The target is a GGDEF domain-containing protein from Dactylosporangium sucinum.

Target sequence: MLHRDGTLDAARLLLFDVDHFKTVNDAFGHQRGDVLLRQLAERIQELIRSDDLLCRYGGDEFVLLLPHTGPEEALRLAIRLADEVRAREFPGTPPLHLSISLGVASSPADGADAEALVAAADRRNYLAKRRGRGQAVGDTSRRPPRTGRRGCGSATASSPSRRSS

Starting minibinder: MPPFFSEEIDELMAEIAIEFLATLFNPENKEERKKRLAEKLRPFVDDPEFQEMLEYLRSFSSLRDFIDEVVEELRR

Backbone model:
Amino acid sequence: MLHRDGTLDAARLLLFDVDHFKTVNDAFGHQRGDVLLRQLAERIQELIRSDDLLCRYGGDEFVLLLPHTGPEEALRLAIRLADEVRAREFPGTPPLHLSISLGVASSPADGADAEALVAAADRRNYLAKRRGRGQAVGDTSRRPPRTGRRGCGSATASSPSRRSS
Amino acid sequence: MPPFFSEEIDELMAEIAIEFLATLFNPENKEERKKRLAEKLRPFVDDPEFQEMLEYLRSFSSLRDFIDEVVEELRR
Repeated sequence: MLHRDGTLDAARLLLFDVDHFKTVNDAFGHQRGDVLLRQLAERIQELIRSDDLLCRYGGDEFVLLLPHTGPEEALRLAIRLADEVRAREFPGTPPLHLSISLGVASSPADGADAEALVAAADRRNYLAKRRGRGQAVGDTSRRPPRTGRRGCGSATASSPSRRSS
Repeated sequence: MPPFFSEEIDELMAEIAIEFLATLFNPENKEERKKRLAEKLRPFVDDPEFQEMLEYLRSFSSLRDFIDEVVEELRR
């Protein structure tokens, strides 16, 4: 939550990308990939507040600014985004299933400037990928264990689109 | 539906948004960071797409004051 009186929590930034996006471009062409990124942005937009800002950061990467979201809520939102993207196919010919991997960073705890914030989010995004993709990673001191299989939490959520690469 | 701009403008939009967040919770060196951001943006001030992106960002109540400050720096 952002306040003018100096009792601010931390600002939250989510950084995420589309799992195996190169595979999608290779199989279906860059024009289909561009359509998918727009469809992804639309789905994300439906799940966030009107004052939350979604920006394309480059290629298939996005950043999501959460000025009004507390620390626990930000991680829950990140997890929900991963789940909702996986839960429904993206329309087209053929329709495709995607997943995203997300890293969550907080200012000032994860850094005092823009570069530090991005680095922290990027590092956690990388961790999400190493843990099997399709998931979110936040503050590492509170990482929930992911040792058992759960549908949306499983790295082996091997959508056909990933394998088709 | 969020607008997609050219890749270069989209990246600038993300950088502006990230700088806003960093500045909001850490005002130390705020003016220096805004000046550095403005110098990075200055080559794009005559780009109509860049101007369209700034207006889009101004539509977000949280960013409006910050965007106005950046625009003021760009005019100097």

The structures and binding effects described here, however plausible, are computed predictions rather than measurements.

The first variant carries the binder mutations I18H and S62T. In helix 1, I18 nestles among the target's L13, Y57, V63, A114 and V118, while S62 in helix 4 rests on target P67. The pair is predicted to be very harmful. No reliable bound arrangement emerges, perhaps because polar histidine suits that hydrophobic pocket poorly.

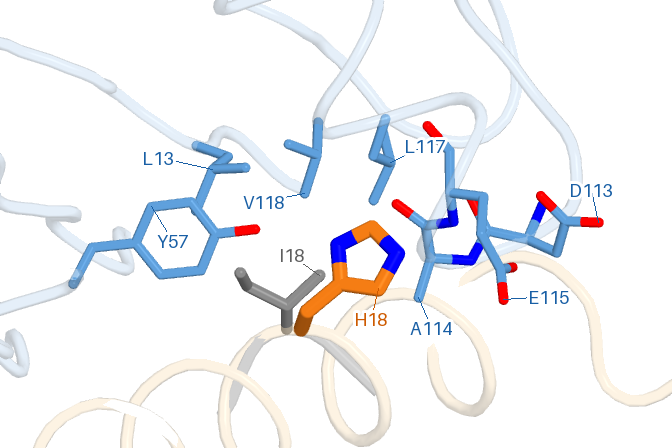
I18H, overlaid on the earlier design's pose near target L13, Y57 and V118, with the old side chain gray, the new one orange and target residues blue. Only one of the repeated predictions is pictured each time, with dashes for its possible hydrogen bonds; the discussion ignores those that don't recur across predictions.

A17L, I18W, F60W and S62R come next. The binder's A17 grazes target L53, C55 and L65, loop residue F60 lies on target D51 and L53, and I18 and S62 sit as before. The model finds this variant far less likely to bind. It too lacks a dependable pose; all four side chains grow, so crowding is a possible cause.

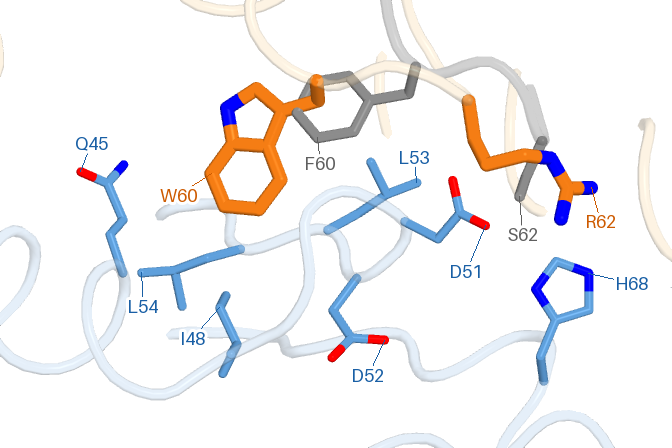
F60W and S62R near target D51, L53 and H68.

Another variant pairs F4M with A22L. F4, in the binder's opening loop, touches target L37, R38, A41, R56 and F62, and A22 in helix 1 meets target D113 and A114. These mutations are predicted to diminish binding. Methionine misses A41 and F62, and although leucine keeps alanine's partners, binder I18 loses target Y57 and V63. The larger residue at 22 may shift the helix.

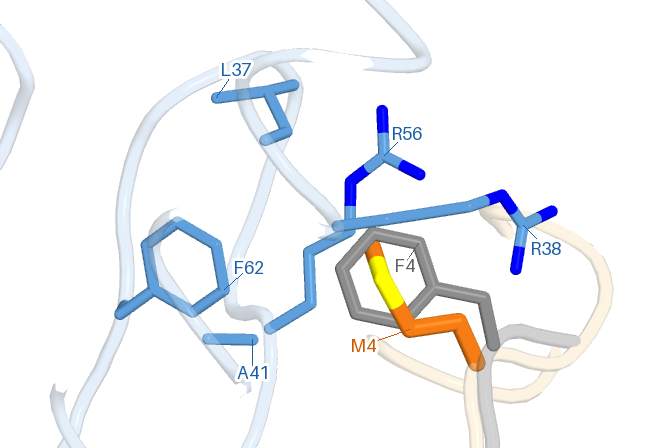
F4M among target L37, R38, A41, R56 and F62.

E19F, F25K, R33M and L57K are tried together. Binder F25 covers target D9, A10, A11 and S107, and L57 in helix 3 contacts target L53. E19 brushes target A114, and R33 brushes A112 and D113. A much weaker binder is expected. K25 forms a salt bridge with target D9 and a hydrogen bond to the L8 backbone, but leaves A10, A11 and S107. K57 puts a charge beside nonpolar L53, which may be costly, though no single mutation can be blamed.

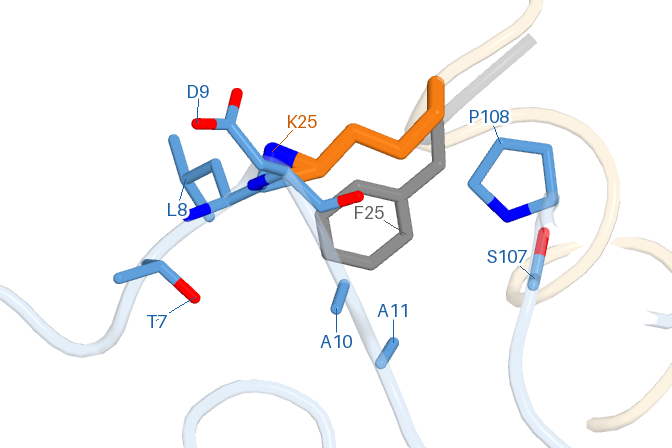
F25K beside target L8, D9, A10 and P108.

I18L and E19L alter the binder's pocket-filling isoleucine and its neighbor, which skims target A114. The combination is predicted to be strongly deleterious. L18 retains target L13, A114 and V118 but loses Y57 and V63, and L19 finds no lasting partner. Leucine is about as hydrophobic as isoleucine but branches differently, so shape may matter here.

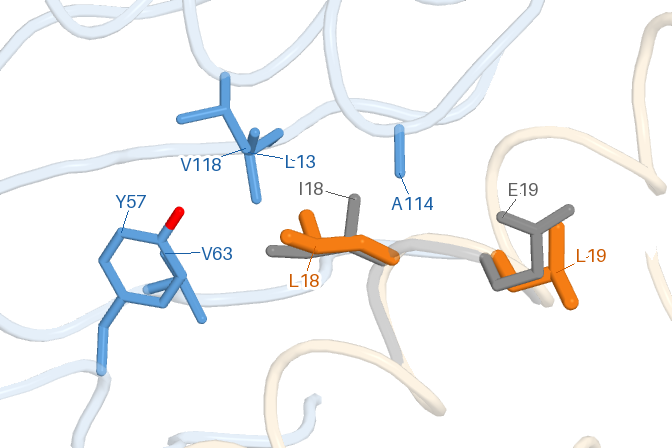
I18L and E19L with target L13, Y57, V63, A114 and V118.

The next variant combines F4E, E11R, M13I and S62A. Binder F4 lies in its patch around target R38, E11 touches target G58, M13 touches C55, and S62 touches P67. Binding is predicted to diminish sharply. I13 and A62 keep their partners, but E4 only grazes R38, R11 hardly reaches target R56 and Y57, and binder P2 leaves target Q45. A loosened N-terminal region could contribute.

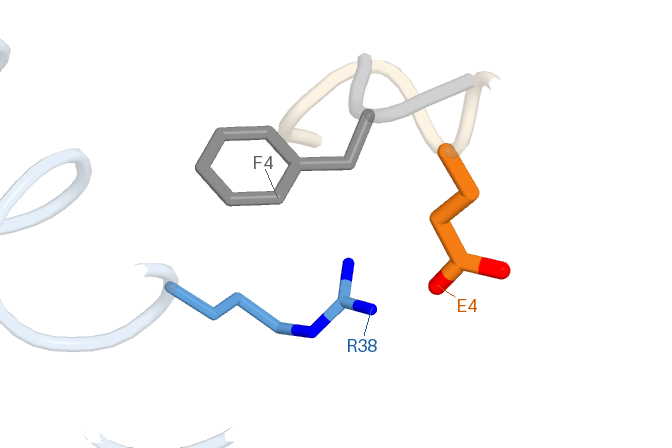
F4E near target R38, with the old binder overlaid on the new pose.

E11R is then paired with E31R. Binder E11, in helix 1, sits against target G58, whereas E31 in helix 2 has no regular partner. This pair is predicted to boost binding, and it becomes the working design. R11 lies along target Y57 and hydrogen bonds to its backbone, while R31 stays clear of the target. Arginine's reach and hydrogen-bond donors offer a likely explanation, although neither mutation is tested alone.

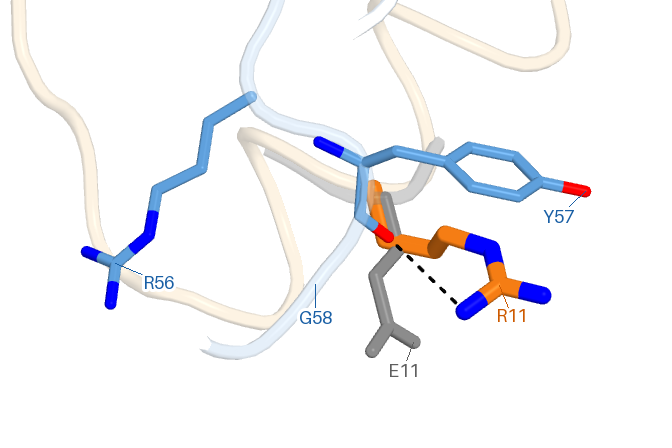
E11R beside target R56, Y57 and G58.

F4E, A22S, F25N and E69S are made on this new background. Binder F4 and A22 have their earlier partners, F25 spans target L8 through A11 plus S107 and P108, and E69 is off the interface. The set is predicted to be neutral and is not kept. E4 now forms a salt bridge with target R38, S22 holds alanine's contacts, and N25 touches only D9 and P108. The salt bridge may offset some lost packing; neither aromatic ring appears indispensable.

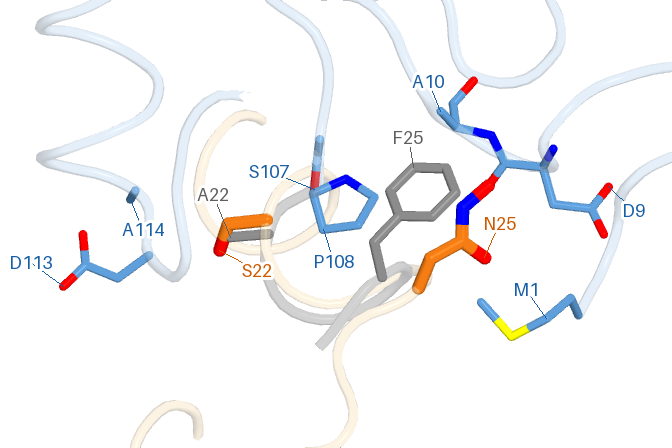
F25N and A22S near target D9, P108, D113 and A114.

L24A, N26L, L63S and E69R follow. Binder N26, just past helix 1, hydrogen bonds to the backbone of target A112. L24 and L63 lightly touch target A11 and L53, respectively, and E69 has no steady partner. The variant is expected to be a weaker binder. A24 meets target L8, L26 rests on P108 and A112 without the hydrogen bond, and S63 and R69 make no lasting contact. Removing two leucines might weaken the binder's own packing, but the cause is unresolved.

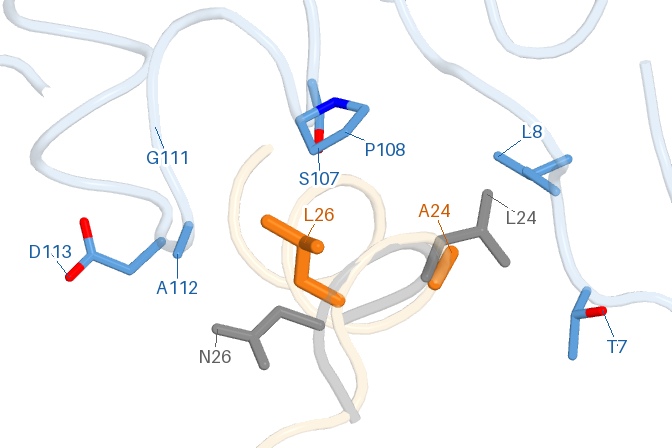
N26L and L24A near target L8, P108 and A112.

A22V and L24R change the binder alanine facing target D113 and A114 and the leucine grazing A11. They are predicted to be harmless, without a gain, and the working design stands. V22 keeps D113, while R24 reaches target M1 and hydrogen bonds to H68. Binder N26 switches its hydrogen bond from target A112 to S107. Gains and losses may simply cancel.

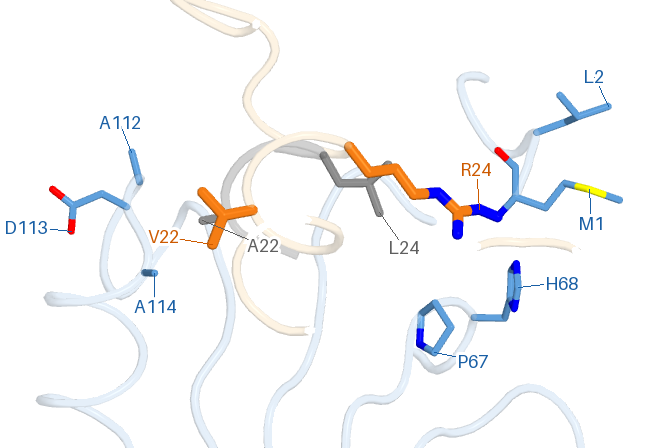
A22V and L24R with target M1, H68, D113 and A114.

L24R is also tried with P3R, replacing the same lightly engaged binder leucine and a loop proline with no steady target contact. By the model, this variant is about as likely to bind, and it is set aside. R3 finds no partner, and R24 now hydrogen bonds to the backbone of target P67. Its changing partners suggest a flexible position at the rim.

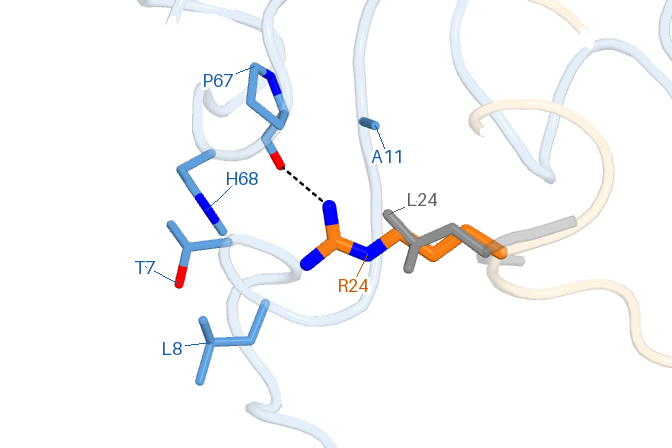
L24R near target A11, P67 and H68.

F4L, K30V, L57F and D65S make up the next variant. Binder F4 occupies the patch that includes target F62, L57 contacts target L53, and K30 and D65 are off the interface. The set is predicted to be very harmful. L4 loses F62, and F57 stays on L53; elsewhere, binder L21 loses target L13, and F25 loses L8 and D9. Since glutamate is tolerated at position 4 in one variant, losing that ring is probably not the whole explanation.

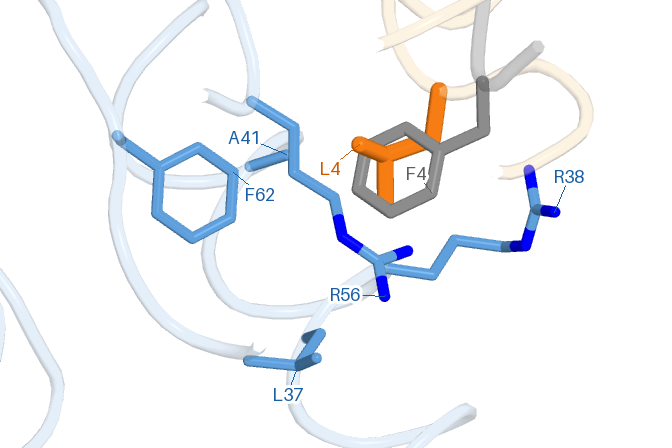
F4L among target L37, R38, A41, R56 and F62.

L24H and K30A replace the binder leucine skimming target A11 and a helix 2 lysine with no regular partner. The predicted effect is neutral, so neither is retained. H24 meets target L8 and A30 stays out of contact, consistent with both positions being peripheral.

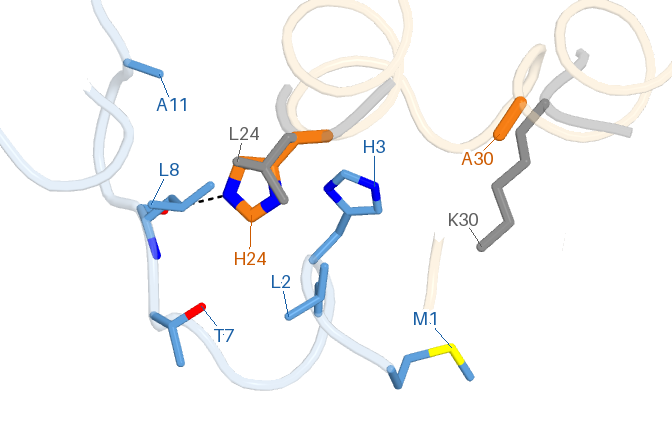
L24H and K30A, with target L8 and A11 among the residues shown.

P3R, F20W, A22V and F25Y are introduced together. In the working design, P3 and F20 have no steady target contact, A22 faces target D113 and A114, and F25 covers the loop around target D9. The combination is predicted to be beneficial, and all four are carried forward. W20 reaches target P67, V22 touches D113 and A114, Y25 settles on D9 through A11, and binder I18 gains target L65. Tryptophan against proline is a favorable pairing. Because P3R and A22V appeared in neutral variants, the aromatic changes are the likelier contributors, though neither is isolated.

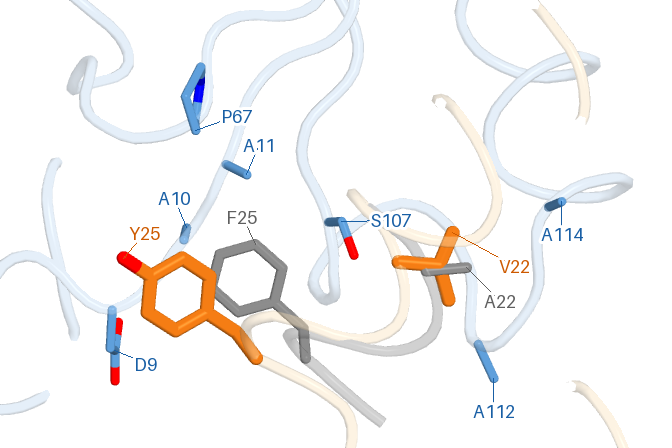
F25Y and A22V near target D9, A10, A11 and A114.

M13V and Y25W alter the binder methionine on target C55 and the tyrosine on target D9 through A11. This variant is less likely to bind, by the model. V13 keeps C55, but W25 trades D9 and A10 for P108, and binder A17 and I18 both lose target L65. The bulkier ring or the helix-disfavoring valine may unsettle helix 1.

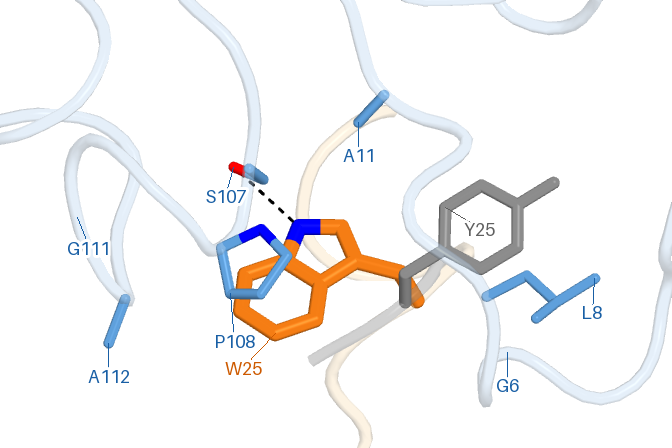
Y25W near target L8, A11 and P108.

The best design overall carries P3R, E11R, F20W, A22V, F25Y and E31R, and is expected to be a stronger binder than the start.

Final sequence: MPRFFSEEIDRLMAEIAIEWLVTLYNPENKRERKKRLAEKLRPFVDDPEFQEMLEYLRSFSSLRDFIDEVVEELRR

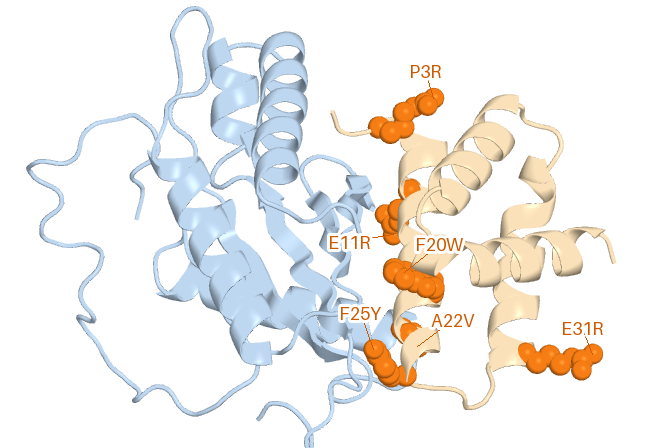
The final complex, with the target pale blue, the binder pale orange and side chains that differ from the start as orange spheres.

For this target, the predictions favor a helix that lays hydrophobic side chains across L13, Y57, V63, L65, A114 and V118. Binder I18 and L21 form its center, flanked by small A14 and A17. The favored design adds arginine at 11 for the backbone of target Y57, tryptophan at 20 against P67, a compact residue at 22 and tyrosine at 25 over D9 through A11. At the edges, binder F4 sits by target R38 and F62, M13 on C55, and F60 on L53. Position 24 accepts varied side chains, and positions 4 and 25 can be polar in at least one combination.

The predictions argue most against replacing I18, since histidine, tryptophan and leucine all appear in much poorer variants. Changes to binder M13, L57 and S62, leucine at 22, and lysine or tryptophan at 25 also call for caution. Each was tested alongside other mutations, so its individual cost remains uncertain.